The target is the putative mRNA interferase YoeB, from bacteria.

Target sequence: MPSDERPLKLTWTLAAWEDYQYWQSQDKKTLKRINALIQDCLRHPFEGIGKPEPLRENLSGFWSRRIDETHRLVYCVDGEALVVIACRYHY

Starting nanobody, numbered sequentially along its chain: QVQLQESGGGLVEAGGSLRLSCLGSGLTKRIWATGWFRQAPGKEREFVASILPELGFTNYADSVKGRFTISRDNAKNTVYLQMSSLKPEDTAVYYCAGLRGPYTVVWGQGTQVTVSS

A model of the two together, with the target as the first chain:
Amino acid sequence: MPSDERPLKLTWTLAAWEDYQYWQSQDKKTLKRINALIQDCLRHPFEGIGKPEPLRENLSGFWSRRIDETHRLVYCVDGEALVVIACRYHY
Amino acid sequence: QVQLQESGGGLVEAGGSLRLSCLGSGLTKRIWATGWFRQAPGKEREFVASILPELGFTNYADSVKGRFTISRDNAKNTVYLQMSSLKPEDTAVYYCAGLRGPYTVVWGQGTQVTVSS
Repeated sequence: MPSDERPLKLTWTLAAWEDYQYWQSQDKKTLKRINALIQDCLRHPFEGIGKPEPLRENLSGFWSRRIDETHRLVYCVDGEALVVIACRYHY
Repeated sequence: QVQLQESGGGLVEAGGSLRLSCLGSGLTKRIWATGWFRQAPGKEREFVASILPELGFTNYADSVKGRFTISRDNAKNTVYLQMSSLKPEDTAVYYCAGLRGPYTVVWGQGTQVTVSS
């Protein structure tokens, strides 16, 4: 198999990056979980760990995976990019 | 404290065009995405189009691809849906929606679009 470096680009909204920086400073365990979820998304964006679920009722094309009871990774795929929308809070 | 107001609906003949507007007020900051949904009588509400305001990425339902274009004007806090090549089956109430969290959506009041043959 070719390496997992195949070309789905990791892209962040500014809001998602601010969430990620919050975790970098506040909670290593949560940051490690988010990293694992993102790696899994890059390999198979619509299945895998964290109970991936589409946000159909809210807006089609967005997905969520569970970070923990309180927090969700929200993302979408735009052909060539995995776009991280948020990784803090869930409502 | 986000409020969305749609405008631009009306009656149009098949093959025609309309532009819907969604004006946001009262908030401004953490709307992750804005989109349009529609609901025809007796049917469930369905997704039409969405845009990520920050990155400009768009997504469309298959039924409208190539005919509808979503765009934004961040200075006016407005999202547009340009509808072209309209068909009678596009007749519906069109709703603007703003995603503020995975389970938190702000909805507008809706604007009627009627496409006659």

All structures and binding effects described here are computed; none has been measured.

The first round makes W32L in CDR1, and computed binding goes up. Trp32 lies against the target's strand residues Val74, Ile85 and Ala86; leucine keeps Ile85 and Ala86. In CDR3, Leu99 gains target Leu55, and Tyr103 and Thr104 form hydrogen bonds to the backbone of target Tyr91. The smaller hydrophobic side chain may let the nanobody settle closer. This design becomes the reference.

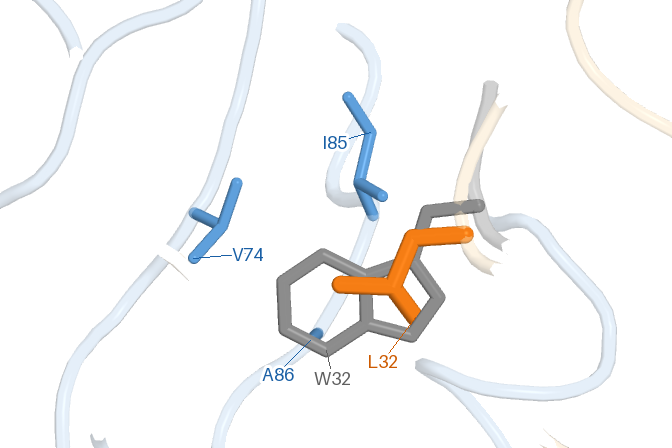
W32L beside target Val74, Ile85 and Ala86, with the old side chain gray, the new one orange and target residues blue. Dashes in these pictures mark polar contacts in a single prediction; the text counts only contacts that most of the models share.

With L52I in CDR2, the nanobody is predicted to bind more tightly. Both isomers rest on target Phe62 and Ile85, and binder Glu54 regains a contact with target Thr13 lost in the previous round. Branching nearer the backbone may suit this hydrophobic patch. Ile52 joins Leu32 in the reference.

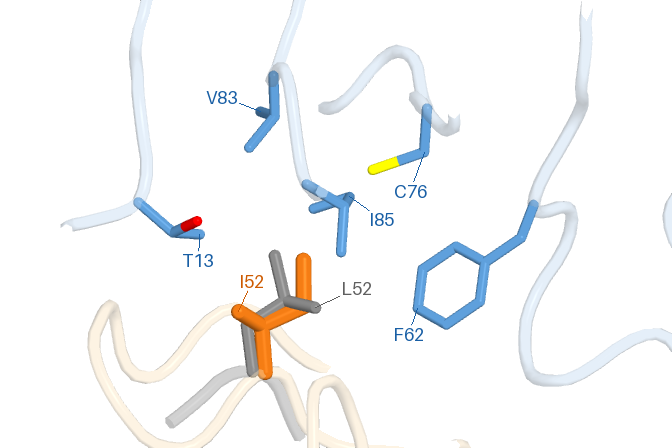
L52I among target Thr13, Phe62, Cys76, Val83 and Ile85.

L32Q is expected to give a weaker binder. Glutamine reaches target Ala15 and hydrogen-bonds to the backbone of Ile85, but leaves Ala86. Binder Phe47 also loses target Leu59, and binder Leu55 loses Thr13. The new bond probably cannot repay placing a polar amide on a nonpolar surface. Leu32 stays.

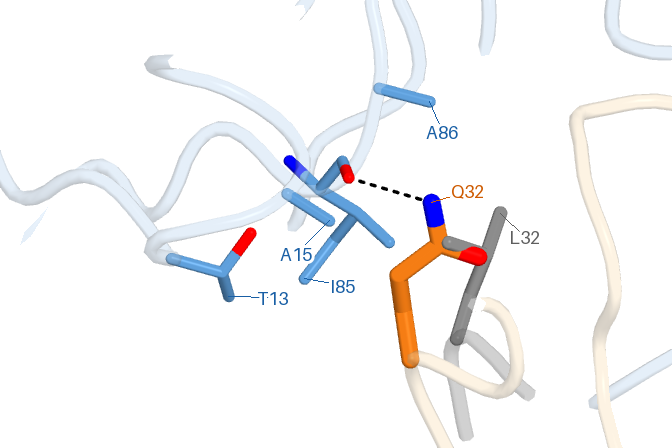
L32Q near target Ala15, Ile85 and Ala86.

Next comes I52Y, and computed binding drops sharply. No reliable bound arrangement emerges, so the new contacts cannot be read. The space beside target Phe62 and Ile85, which takes leucine or isoleucine, is plausibly too tight for a phenol ring. The reference keeps Ile52.

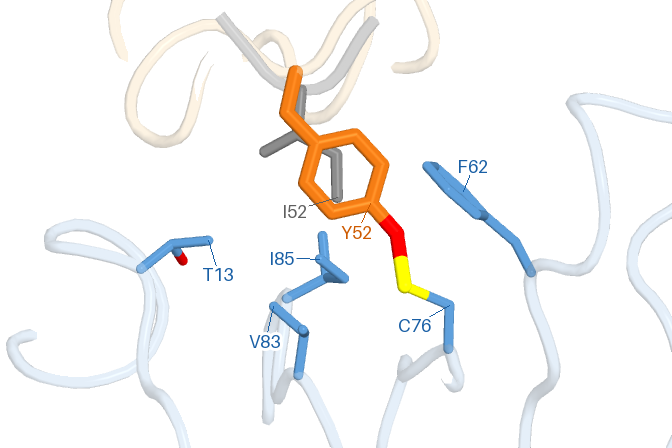
I52Y with target Phe62, Cys76, Val83 and Ile85.

L55V in CDR2 leaves predicted binding about the same. Binder Leu55 rests on target Thr13, whereas the shorter valine only grazes Thr11 and Val83. Binder Phe57 picks up target Phe62, which may offset the loss. The mutation is not kept.

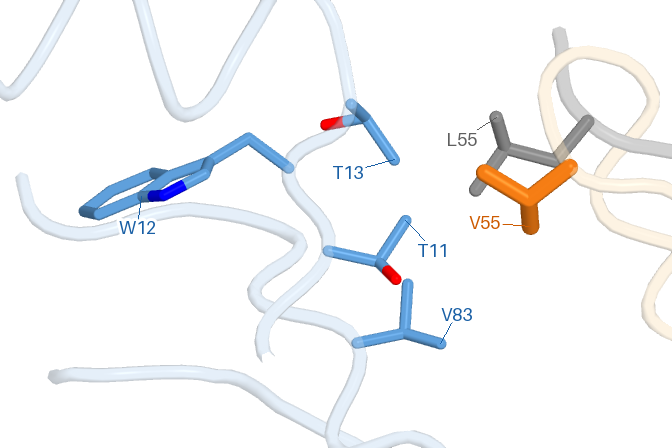
L55V near target Thr11, Thr13 and Val83.

G35R in CDR1 is predicted to bind far more weakly, and no dependable complex is found. Gly35 sits just within reach of target Leu59. A long, charged side chain here likely crowds the target loop around that leucine. Glycine remains.

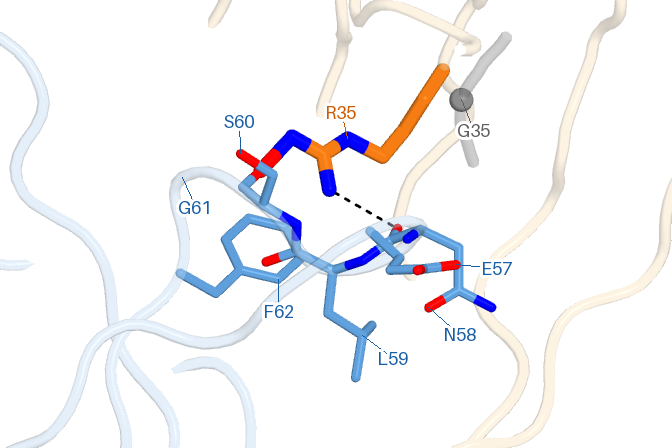
G35R facing the target loop from Glu57 to Phe62.

Computed binding holds level with A97T, at the base of CDR3. Alanine has no consistent target contact; threonine brushes target Leu59, while binder Leu99 loses Phe62. The exchange appears roughly even, and the reference is unchanged.

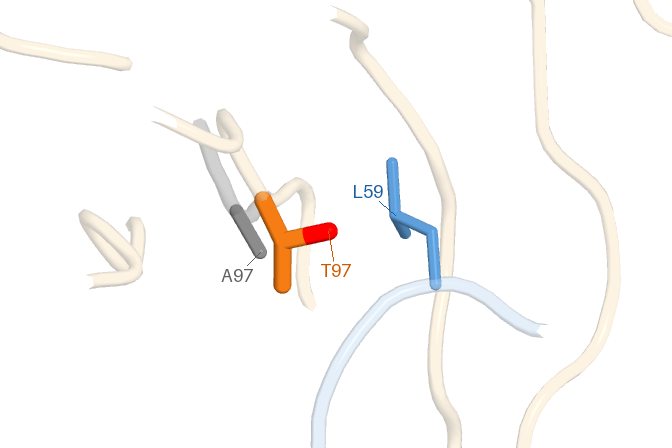
A97T next to target Leu59.

A97V, at the same site, is also expected to bind about as well as the reference. Valine makes a real hydrophobic contact with target Leu59, yet brings no predicted gain, perhaps because other binder residues already cover that leucine. Ala97 stays.

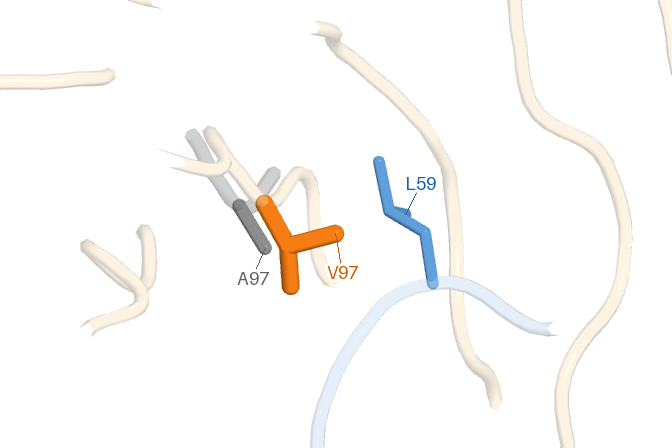
A97V next to target Leu59.

The CDR3 mutation Y103M makes little difference to computed binding. Tyrosine hydrogen-bonds to target Arg72 and lies against Tyr91; methionine only skims Arg56, His90 and Tyr91. The contacts do not explain why this loss costs so little. Tyr103 is retained.

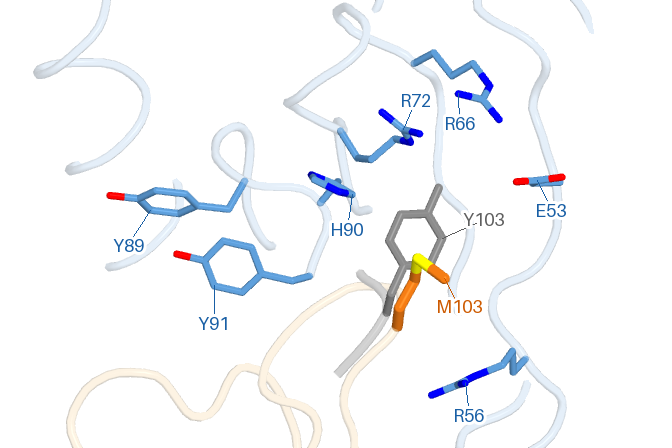
Y103M with target Arg56, Arg72, His90 and Tyr91.

With K29S in CDR1, predicted binding is essentially unchanged. Neither lysine nor serine holds a lasting target contact, so the charge seems unimportant here. Binder Leu99 slips off target Phe62 without evident cost. The reference keeps Lys29.

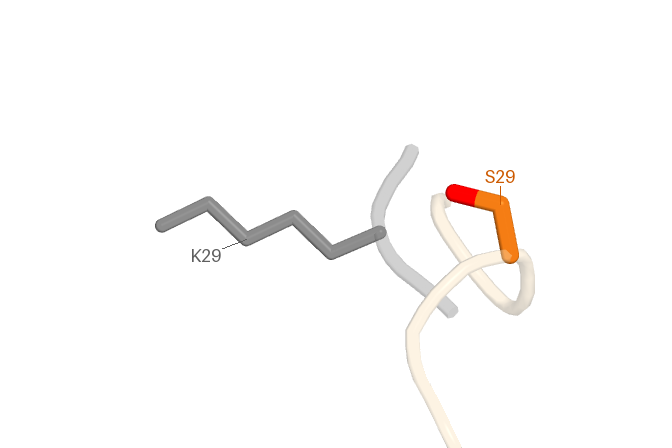
K29S, with the old binder overlaid on the new pose and no target residue near enough to draw.

L99K in CDR3 sends computed binding down. Lysine touches the same target residues as leucine, Leu55, Leu59 and Phe62, and binder Pro102 even gains target Leu55. The likely penalty is chemical: the lysine's carbon chain can lie on this greasy patch, but its charge is poorly accommodated. Leu99 stays.

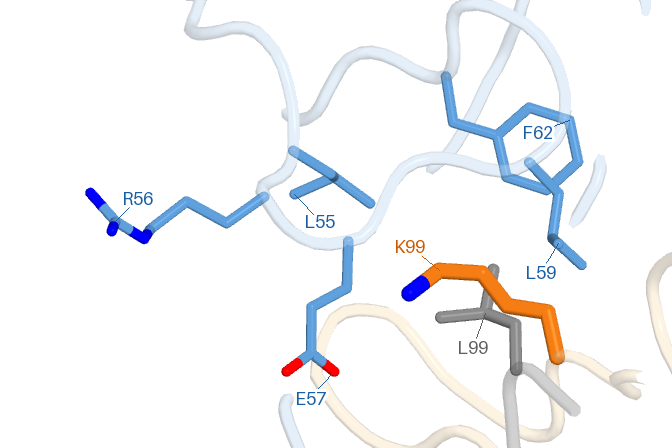
L99K among target Leu55, Leu59 and Phe62.

L32F is predicted to bind about as tightly as the reference. Phenylalanine covers target Ile85 and Ala86 as leucine does, though binder Ile52 loses Ile85. Position 32 thus seems to accept an aromatic ring, with tryptophan perhaps too bulky and glutamine too polar. Leucine is kept.

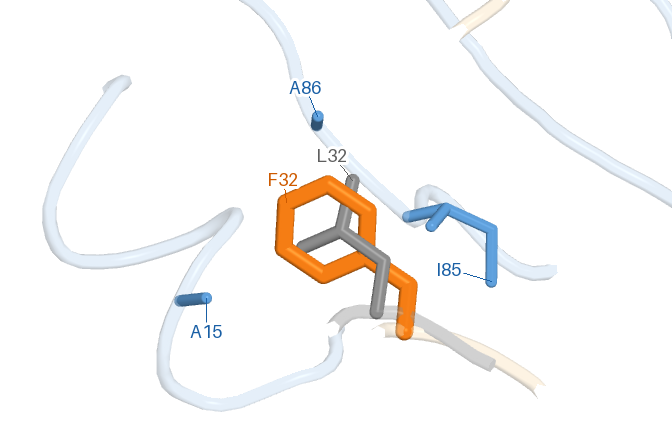
L32F beside target Ala15, Ile85 and Ala86.

P102N in CDR3 is expected to be a stronger binder. In the current reference, proline rests on target Arg72 and Val74. Asparagine instead lies against Tyr89, and both it and binder Gly101 form backbone-to-backbone hydrogen bonds with target His90. Binder Tyr103 now covers Val74 and bonds to the backbone of Arg72. Removing proline frees a backbone NH and loosens the loop's geometry, which probably permits this pairing with the target's tail. This is the new reference.

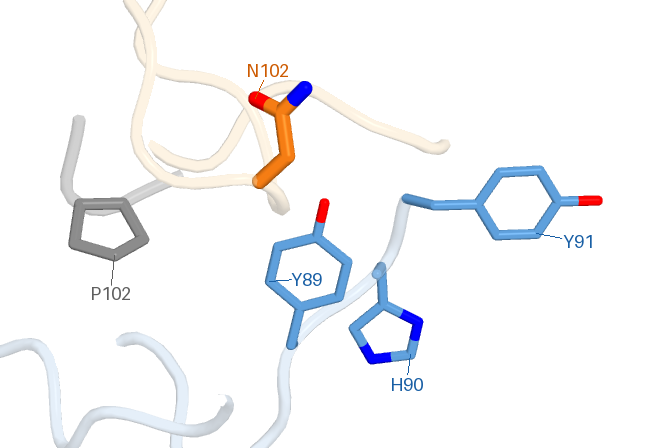
P102N by target Tyr89, His90 and Tyr91, with the old binder overlaid on the new pose.

N102M follows, and computed binding falls steeply. Methionine moves to target Leu55, Ser64 and Arg72. The backbone bonds to His90 disappear, as do binder Tyr103's contact with Val74 and its bond to Arg72. Methionine also has a backbone NH, so removing proline is not enough; asparagine may favor the required turn, while a long hydrophobic side chain draws the loop elsewhere. Asn102 stays.

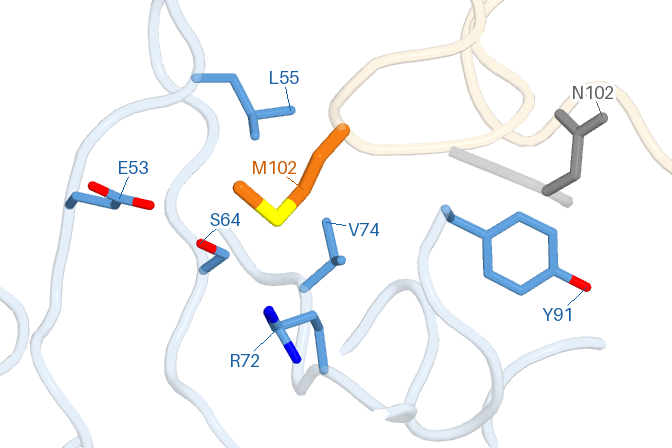
N102M near target Leu55, Ser64 and Arg72, with the old binder overlaid on the new pose.

With Y103N, the nanobody is predicted to bind more weakly. Tyrosine now nestles against target Arg72, Val74 and Tyr89 and hydrogen-bonds to the backbones of Arg72 and Tyr89. Asparagine hardly reaches them, and binder Leu32 loses target Ala86. Methionine was tolerated before P102N, so the difference may reflect asparagine's small size and polarity, the rearranged loop, or both. Tyr103 remains.

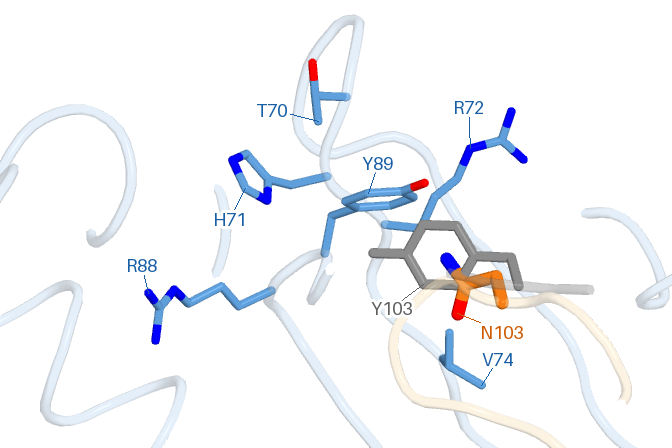
Y103N among target Arg72, Val74 and Tyr89.

F57V in CDR2 raises computed binding. Phenylalanine touches target Asp78 and Val83, whereas valine touches only Asp78. The contacts alone do not explain the gain, although a bulky ring may fit awkwardly beside the acidic side chain. Val57 enters the reference.

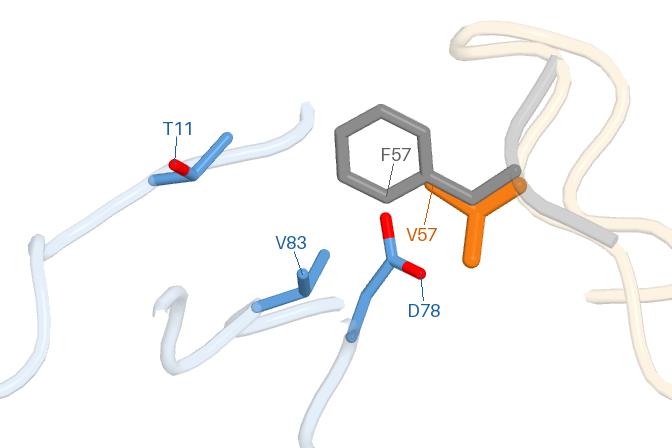
F57V near target Thr11, Asp78 and Val83.

The best design combines W32L, L52I, P102N and F57V. It is expected to be a much stronger binder than the starting nanobody, and its interface is modelled with confidence.

Final sequence: QVQLQESGGGLVEAGGSLRLSCLGSGLTKRILATGWFRQAPGKEREFVASIIPELGVTNYADSVKGRFTISRDNAKNTVYLQMSSLKPEDTAVYYCAGLRGNYTVVWGQGTQVTVSS

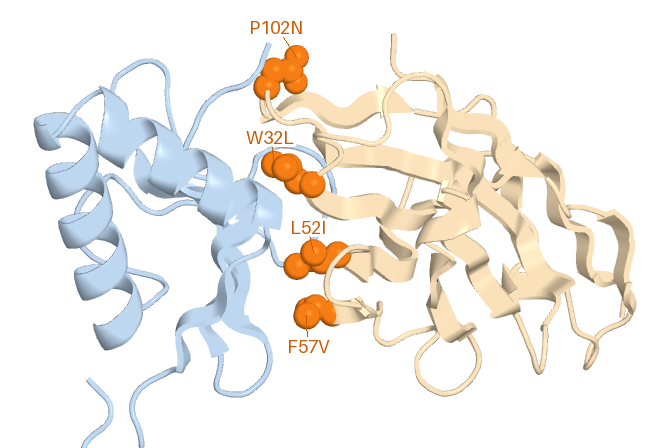
The final complex, with the target pale blue, the binder pale orange and side chains that differ from the start as orange spheres.

For this target, the predictions favor moderately sized hydrophobic side chains over its nonpolar face: leucine or phenylalanine at binder position 32 against Ile85 and Ala86, isoleucine at 52 against Phe62 and Ile85, and leucine at 99 against Leu55. Beside target Asp78, they prefer valine to phenylalanine at 57. In CDR3, they favor Gly101 and Asn102 pairing with the backbone of target His90, with Tyr103 against Arg72, Val74 and Tyr89.

Other modelled contacts go untested by mutation. Binder Arg30 forms a salt bridge with target Asp19 and a hydrogen bond with His90, Glu54 and Asn59 bond to the backbones of Leu14 and Ser60, and Ala33, Phe37 and Phe47 rest on Phe62, Leu59 and Ser60, respectively.

The substitutions tried at binder positions 29, 55 and 97 make little predicted difference. The predictions argue against tryptophan or glutamine at 32, lysine at 99, proline at 102 and asparagine at 103, and most strongly against arginine at 35, tyrosine at 52 and methionine at 102.